# Fitting a minibinder to GrpE

The target is GrpE from Actinomycetes, a nucleotide exchange factor for the chaperone DnaK. Its binding site combines a helix, neighboring strands and a loop, with charged side chains beside small nonpolar patches.

Target sequence: MIAKAAAWWRQMRRGRGETPPDPERDLLVAAMIDIGDRLRDRDPALWKRLNRHLGEVGVECVIVDGQPYDERLHDAVGREPTADPDLQKTVASTERAGYVDRGRVLRLPEVMVFRTEGIGDDG

Starting binder, 71 residues: MDERKLREIRRRIEEIFDEDNREEFLRYFEEAIRRGLSAEETLAYVAQLAARAGNHELLRQTRKIARAVFQ

A model of the two together, with the target as the first chain:
């Protein structure tokens, strides 16, 4: 008859006040993300609907187009050439969406980053 | 050979599900053709216009097509 204590104990057992582990849910979330990756270009409206459902259970889709590139938060998989200095070091496109499950990073977004070509600009 | 790549690019553009991006891509593509650009130059032109417009998704689609056609 101590439902609150049992839920609190589960959080403590898995550390840091996070939700209790749920391996079956985690497998379903991973499967939905994998299917969504294949759906994104084929039916973007359905992909957005899938992500809305994931959001309802705490799984957030991360698209970072146009944001400043941050190597701690973005997985750069390539460069997009640009002559526009205002675009330099910003995200040109999110090639593969990132996902966060109730604060736990499942994967970083994979991005193309705008770069001026071949002019000693490493940063 | 270039005509063949341009036909392949158009075919892939027409397969883009998002109507707004498909139509925007086609407009840029047709403009590049009117300018006499090669297949590679056409995709570079579209990518430049998409970037200028802030259409990041169109930019992504353009590069995806380039990878498919010019492996």
């Amino acid at each position: 008859m101590i439902a609150k204590a049992a839920a609190w104990w589960r959080q403590m057992r898995r550390g840091r006040g996070e939700t209790p582990p749920d391996p079956e849910r985690d497998l379903l979330v991973a499967a939905m993300i994998d299917i969504g990756d294949r759906l994104r270009d084929r039916d973007p409206a359905l992909w957005k609907r899938l992500n809305r459902h994931l959001g309802e259970v705490g799984v957030e889709c991360v698209i970072v187009d146009g944001q400043p590139y941050d190597e701690r938060l973005h997985d750069a998989v390539g460069r997009e050439p640009t002559a526009d200095p205002d675009l330099q070091k910003t995200v040109a496109s999110t090639e593969r969406a990132g996902y966060v499950d109730r604060g736990r990073v499942l994967r970083l977004p994979e991005v193309m980053v705008f770069r001026t070509e071949g002019i000693g600009d490493d940063g | 050979m270039d005509e063949r790549k341009l036909r392949e690019i158009r075919r892939r553009i027409e397969e883009i599900f998002d109507e707004d991006n498909r139509e925007e891509f086609l407009r840029y593509f047709e403009e590049a053709i009117r300018r006499g650009l090669s297949a590679e130059e056409t995709l570079a032109y579209v990518a430049q216009l998409a970037a200028r417009a802030g259409n990041h998704e169109l930019l992504r689609q353009t590069r995806k097509i380039a990878r498919a056609v010019f492996q």

The binder meets GrpE mainly through helix 4, with helix 3 alongside. All structures and binding effects here are computed, not measured. Each variant builds on the running best, initially the starting binder. Substitutions are always in the binder.

## Helices 3 and 4 at the site

Ala51, in helix 3, rests against GrpE's Phe114. With arginine in place of Ala51, would you call the binder stronger or weaker?

Result: Much weaker, as predicted. No reliable bound structure emerges, perhaps because a long, charged side chain fits poorly against the aromatic ring.

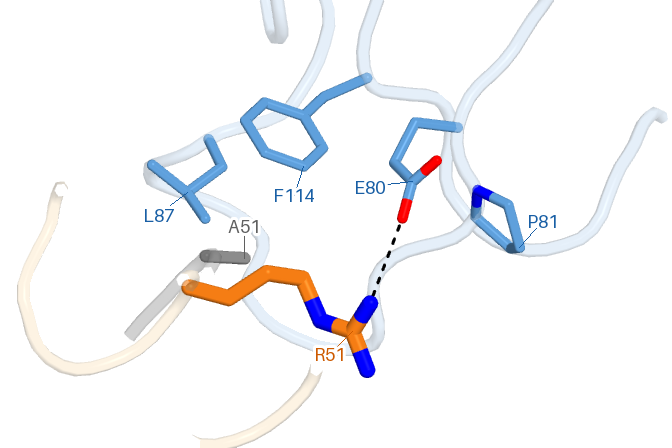
Arginine (orange) in place of Ala51 (gray), with target residues in blue, including Leu87 and Phe114. In every panel, a dashed line is a polar contact in that particular model; the description keeps to bonds found in a majority of the models.

Arg60, in helix 4, forms a salt bridge with GrpE's Asp41 and lies against Ser93, Glu95 and the like-charged Arg40. Is tyrosine in place of Arg60 likely to make the binder stickier?

Result: No, it is predicted to be far less sticky. Its placement becomes uncertain, plausibly because tyrosine offers no positive charge to these acidic neighbors.

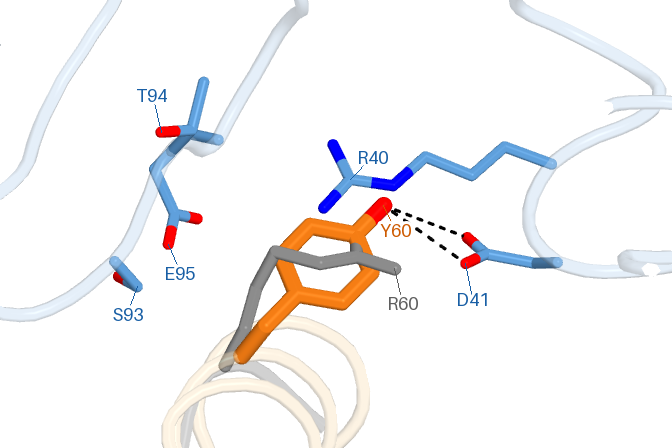
Tyrosine in place of Arg60, near target Arg40, Asp41 and Glu95.

Ala51 touches GrpE's Phe114, while Glu57 in helix 4 pairs with GrpE's Arg40, close to Asp41. Would isoleucine in place of Ala51, plus tyrosine in place of Glu57, beat the running best?

Result: Probably not; predicted binding falls far short. There is no dependable complex to inspect, and either crowding or the lost charge pair could be responsible.

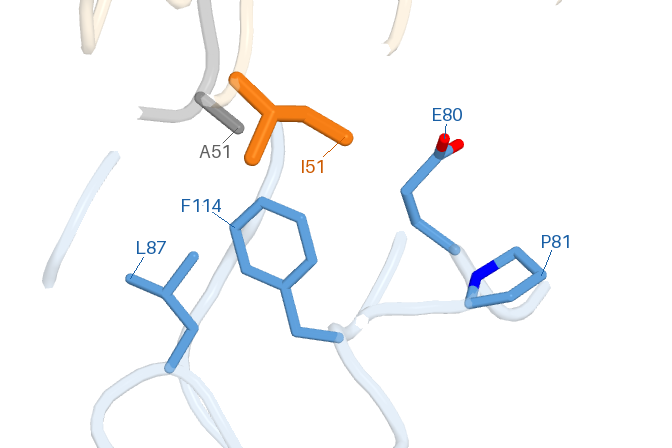
Isoleucine in place of Ala51, near target Leu87 and Phe114.

Ala47, in helix 3, grazes GrpE's Glu80, and Arg60 bridges to its Asp41. True or false: valine in place of Ala47, with lysine in place of Arg60, would outperform the running best.

Result: False, it is expected to underperform badly, with no clear binding position. Lysine keeps the charge but lacks arginine's broad, hydrogen-bonding tip, though the valine may also matter.

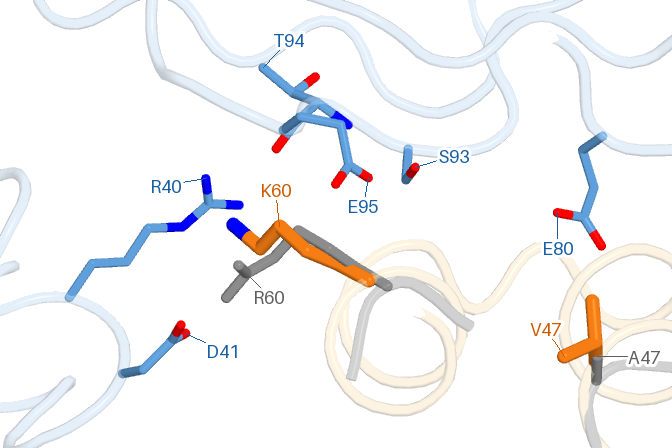
Lysine in place of Arg60 and valine in place of Ala47, overlaid on the earlier pose near target Asp41 and Glu80.

Glu57 and Arg63, both in helix 4, form salt bridges with GrpE's Arg40 and Glu80, respectively. Do serine in place of Glu57 and lysine in place of Arg63 give a stronger or weaker binder?

Result: Far weaker, by prediction. The complex is poorly defined. Removing one charge pair while reshaping another may be too disruptive.

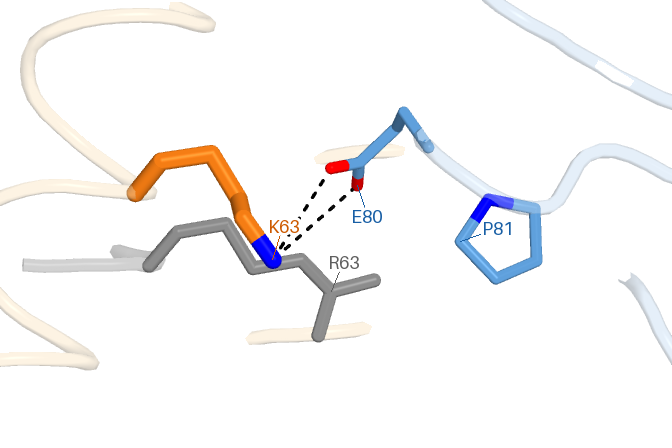
Lysine in place of Arg63, near target Glu80 and Pro81.

Arg52, in helix 3, has no lasting target contact, while Leu59 in helix 4 nestles against GrpE's Glu80, Ala92 and Phe114. Are threonine in place of Arg52 and phenylalanine in place of Leu59 likely to add stickiness?

Result: No, predicted binding drops sharply, and no convincing arrangement appears. The ring may fit leucine's space poorly, but the threonine could contribute too.

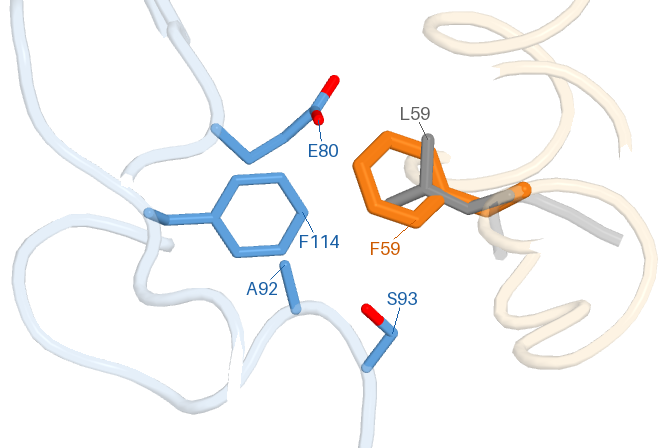
Phenylalanine in place of Leu59, overlaid on the earlier pose near target Glu80, Ala92 and Phe114.

## Around GrpE's Glu80 and Asp41

Ala47 only brushes GrpE's Glu80, and Gln61 in helix 4 hydrogen-bonds to its Asp41. Would lysine in place of Ala47, plus arginine in place of Gln61, beat the running best?

Result: Most likely, yes; predicted binding improves, making this the running best. Lys47 forms a salt bridge with Glu80, and Arg61 lies against Asp41, hydrogen-bonding to its backbone. The binder's Arg63 also gains a hydrogen bond to GrpE's Ser93. Both new positive charges face acidic residues, which probably helps, though their shares are unknown.

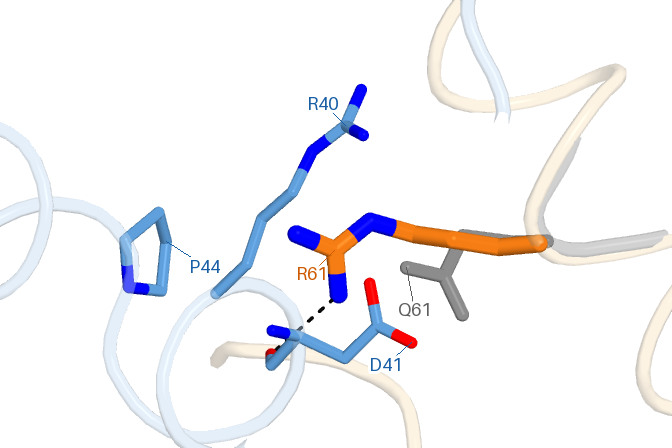
Arginine in place of Gln61, near target Arg40, Asp41 and Pro44.

Lys47 now pairs with GrpE's Glu80. True or false: isoleucine in place of Lys47 would outperform the running best.

Result: False, it is predicted to underperform. Isoleucine hardly reaches Glu80, and the binder's Arg63 loses its links to GrpE's Ser93 and Glu95. This suggests that lysine's salt bridge is useful.

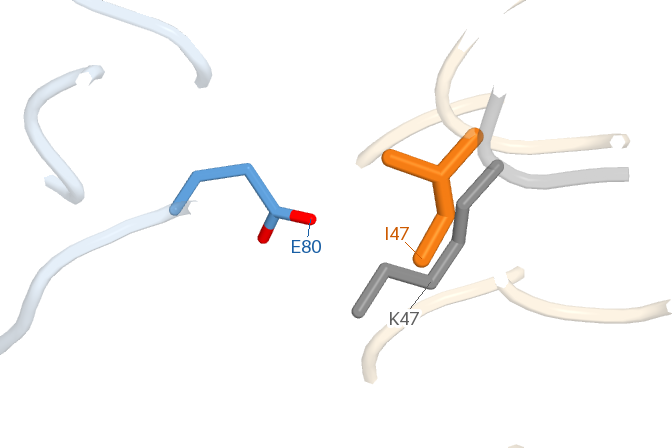
Isoleucine in place of Lys47, beside target Glu80.

Phe17, in a binder loop, skims GrpE's Asp41, the salt-bridge partner of Arg60. With isoleucine in place of Phe17 and glutamate in place of Arg60, is the binder stronger or weaker?

Result: Much weaker, in the prediction, with no trustworthy placement. Glutamate may be repelled by GrpE's Asp41 and Glu95, although the loop substitution is not tested separately.

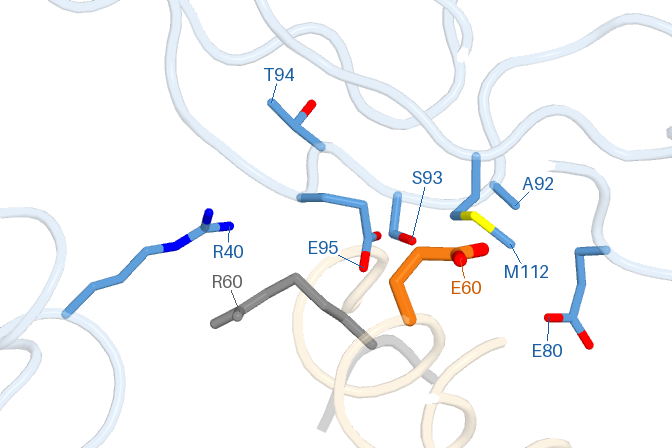
Glutamate in place of Arg60, overlaid on the earlier pose near target Arg40, Ser93 and Glu95.

Glu15, in helix 1, lightly touches GrpE's Arg42, while Arg60 pairs with its Asp41. Are aspartate in place of Glu15 and glutamate in place of Arg60 likely to make the binder stickier?

Result: No, it is modelled as far less sticky, with no settled complex. The same charge reversal with a different partner points toward position 60 as the cause.

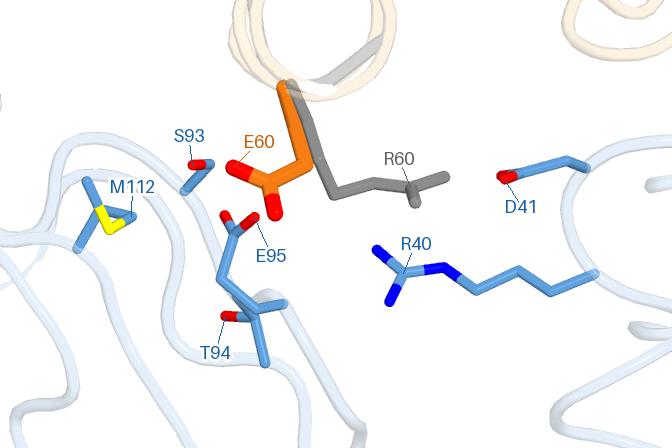
Glutamate in place of Arg60, overlaid on the earlier pose near target Asp41 and Glu95.

Ile16, in the loop, makes only glancing contact with GrpE's Asp41. Would histidine in place of Ile16 beat the running best?

Result: Probably not; the predictions are about even, so isoleucine stays. Histidine hydrogen-bonds to Asp41's backbone, but the binder's Asp18 loses contact with GrpE's Pro44. The two effects may cancel.

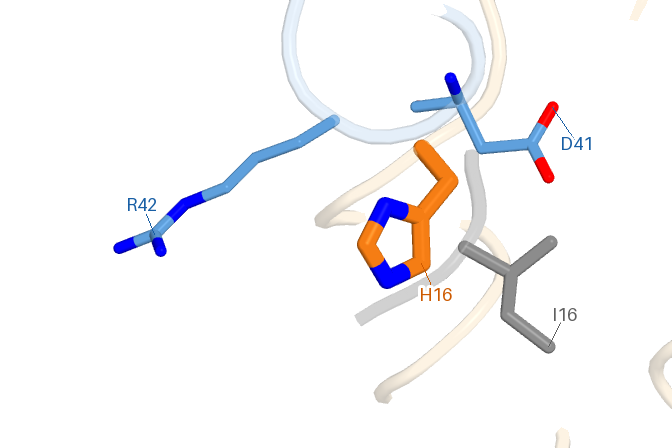
Histidine in place of Ile16, near target Asp41 and Arg42.

Lys47 holds its salt bridge to GrpE's Glu80. True or false: histidine in place of Lys47 would outperform the running best.

Result: False, predicted binding is weaker. Histidine touches Glu80 and hydrogen-bonds to it, but this shorter, usually neutral side chain is probably a poor replacement for lysine's charge.

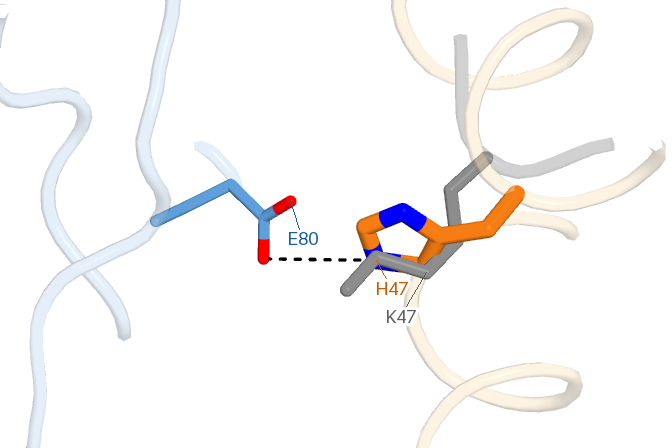
Histidine in place of Lys47, beside target Glu80.

## The Phe114 patch and the end of helix 4

Leu59 sits against GrpE's Glu80, Ala92 and Phe114, while Arg67, late in helix 4, grazes its Glu95 and Met112. Do phenylalanine in place of Leu59 and histidine in place of Arg67 give a stronger or weaker binder?

Result: Weaker, as computed. Phe59 trades Phe114 for Ser93, His67 makes no stable contact, and the binder's Arg63 loses its bonds to GrpE's Glu80 and Ser93. The ring may disturb its neighbors, though neither substitution is isolated.

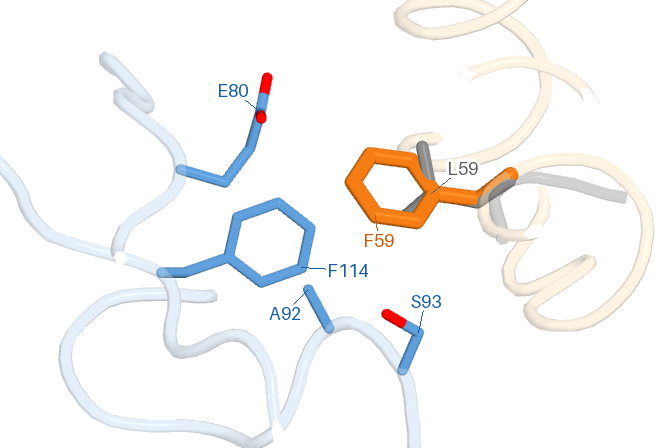
Phenylalanine in place of Leu59, near target Glu80, Ala92, Ser93 and Phe114.

Asp2, in helix 1, has no regular target contact, and Ala51 touches GrpE's Phe114. Are asparagine in place of Asp2 and threonine in place of Ala51 likely to add stickiness?

Result: Yes, the variant is predicted to be stickier and becomes the running best. Thr51 still rests on Phe114, and Asn2 gains no steady partner. Threonine may fill the space better than alanine without the bulk of arginine or isoleucine, but the contacts cannot assign the credit.

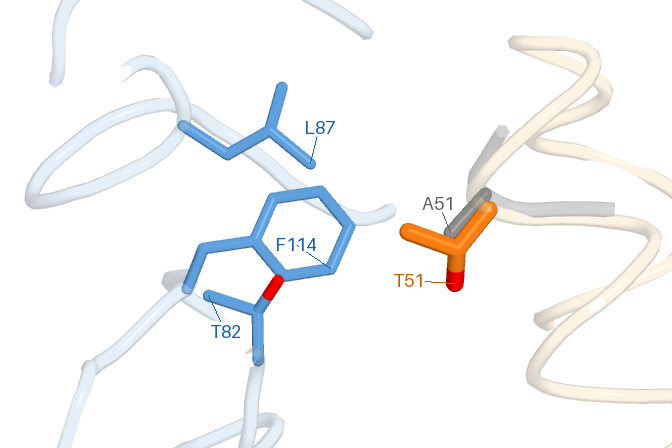
Threonine in place of Ala51, near target Thr82, Leu87 and Phe114.

The binder's Ile65, in helix 4, makes no sustained contact with GrpE. Would valine in place of Ile65 beat the running best?

Result: Probably not; they are expected to be even, and isoleucine stays. Valine also lies outside the interface, which may explain the tie, although the binder's Arg61 gains a salt bridge to GrpE's Asp41.

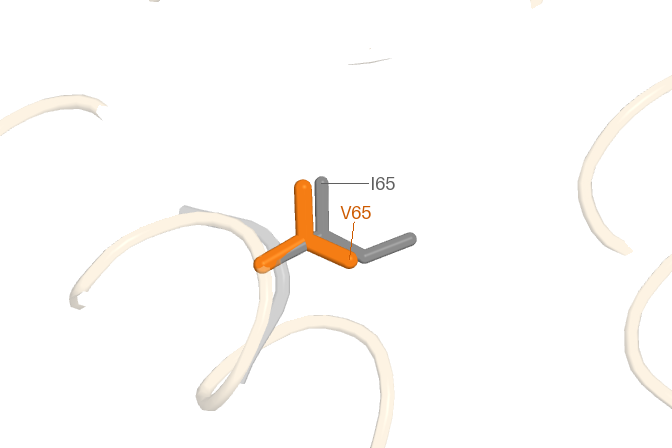
Valine in place of Ile65, with no target residue close enough to draw.

Lys47 pairs with GrpE's Glu80, and Arg67 just reaches its Met112. True or false: arginine in place of Lys47, with lysine in place of Arg67, would outperform the running best.

Result: False, it is predicted to underperform. Arg47 keeps the salt bridge, while Lys67 has no steady partner. Contacts shift both ways elsewhere, with the binder's Leu59 leaving GrpE's Glu80 and its Asp18 leaving GrpE's Asp41 and Pro44. Preserving charge apparently does not guarantee the same fit.

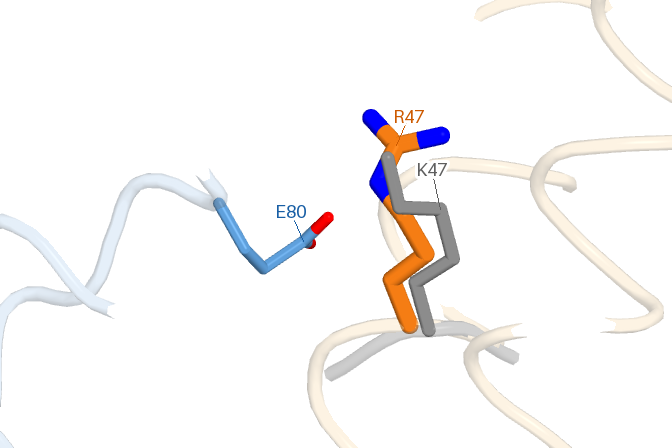
Arginine in place of Lys47, beside target Glu80.

## The face around GrpE's Asp41 and Arg42

The backbone of Glu14, in helix 1, hydrogen-bonds to GrpE's Arg42, and Arg60 bridges to its Asp41. With glutamine in place of both Glu14 and Arg60, is the binder stronger or weaker?

Result: Far weaker, by prediction, with its position unresolved. Neutral glutamine cannot replace Arg60's salt bridge, a plausible cause, though position 14 may contribute.

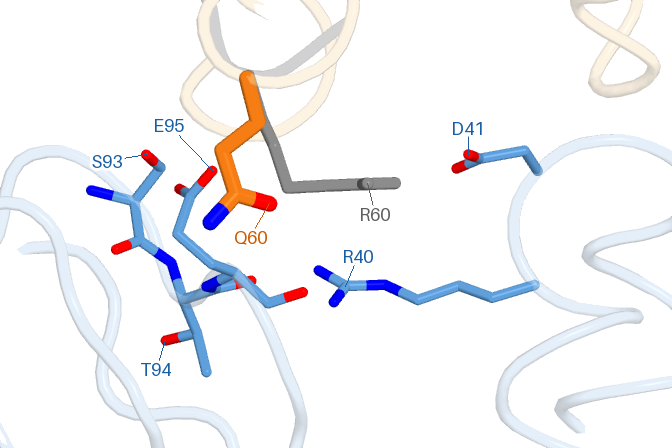
Glutamine in place of Arg60, overlaid on the earlier pose near target Arg40, Asp41 and Glu95.

Phe17 brushes GrpE's Asp41 and Arg42 from the loop. Is valine in place of Phe17 likely to make the binder stickier?

Result: Yes, predicted binding improves, and this becomes the running best. Val17 has no lasting target contact, and the binder's Asp18 lets go of GrpE's Asp41 and Pro44, while Arg61 gains a salt bridge to Asp41. Removing the ring may let helix 4 settle better, but that bridge also appears in variants that do not improve, so the contacts leave the gain unexplained.

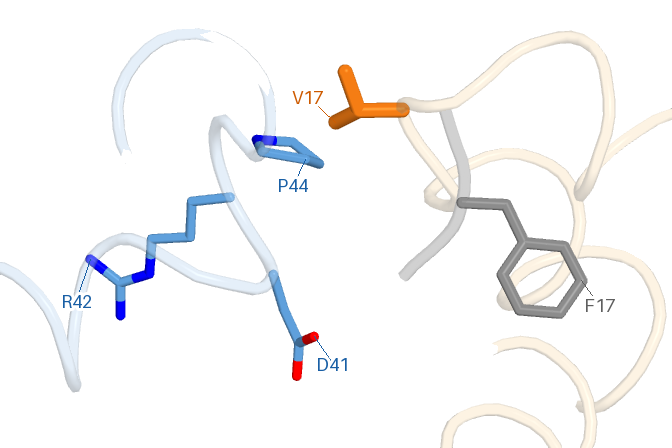
Valine in place of Phe17, with the old binder overlaid on the new pose near target Asp41, Arg42 and Pro44.

Arg60 still pairs with GrpE's Asp41, and Arg67 skims its Glu95 and Met112. Would glutamate in place of Arg60, plus valine in place of Arg67, beat the running best?

Result: Probably not; predicted binding falls far short, with no credible complex. Charge reversal at position 60 is again the likely, though not isolated, cause.

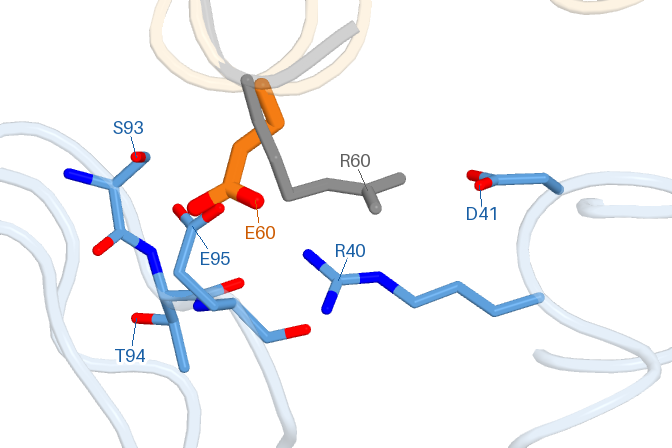
Glutamate in place of Arg60, overlaid on the earlier pose near target Asp41, Ser93 and Glu95.

## The whole interface

The overall best carries Asn2, Val17, Lys47, Thr51 and Arg61. Its interface is confidently modelled, and it is predicted to bind far better than the starting design.

Final sequence: MNERKLREIRRRIEEIVDEDNREEFLRYFEEAIRRGLSAEETLAYVKQLATRAGNHELLRRTRKIARAVFQ

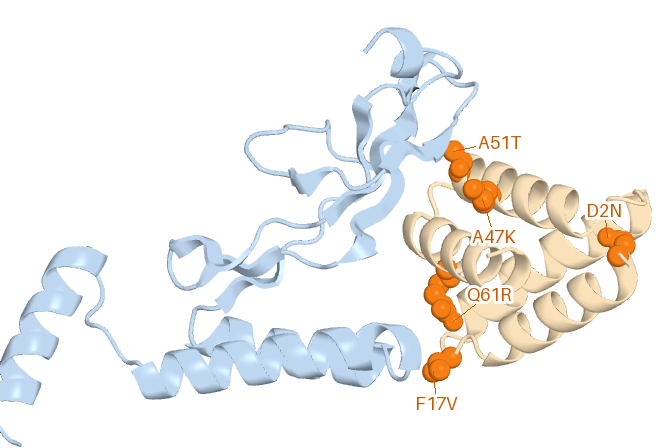
The final complex, with the target pale blue, the binder pale orange and side chains that differ from the start as orange spheres.

The predictions favor a row of positive side chains along the binder's helix 4. Arg60, Arg61 and Lys64 pair with GrpE's Asp41, while Arg63 bridges to its Glu80 and Glu95. From helix 3, Lys47 suits Glu80 better than isoleucine or histidine does. The binder's Glu57 supplies the negative partner for GrpE's Arg40.

Beside these charges, the predictions favor modest bulk: threonine at 51 against GrpE's Phe114, and leucine at 59 against its Ala92 and Phe114. The binder's His56 stays, touching GrpE's Asp65 and hydrogen-bonding to the backbone of Ala92. At loop position 17, valine is preferred to phenylalanine.

Above all, the predictions argue against replacing Arg60, since every variant that does so fares far worse. They also disfavor arginine at 51 and, on the less certain evidence of paired substitutions, phenylalanine at 59, the loss of Glu57, and swaps between lysine and arginine at existing salt bridges.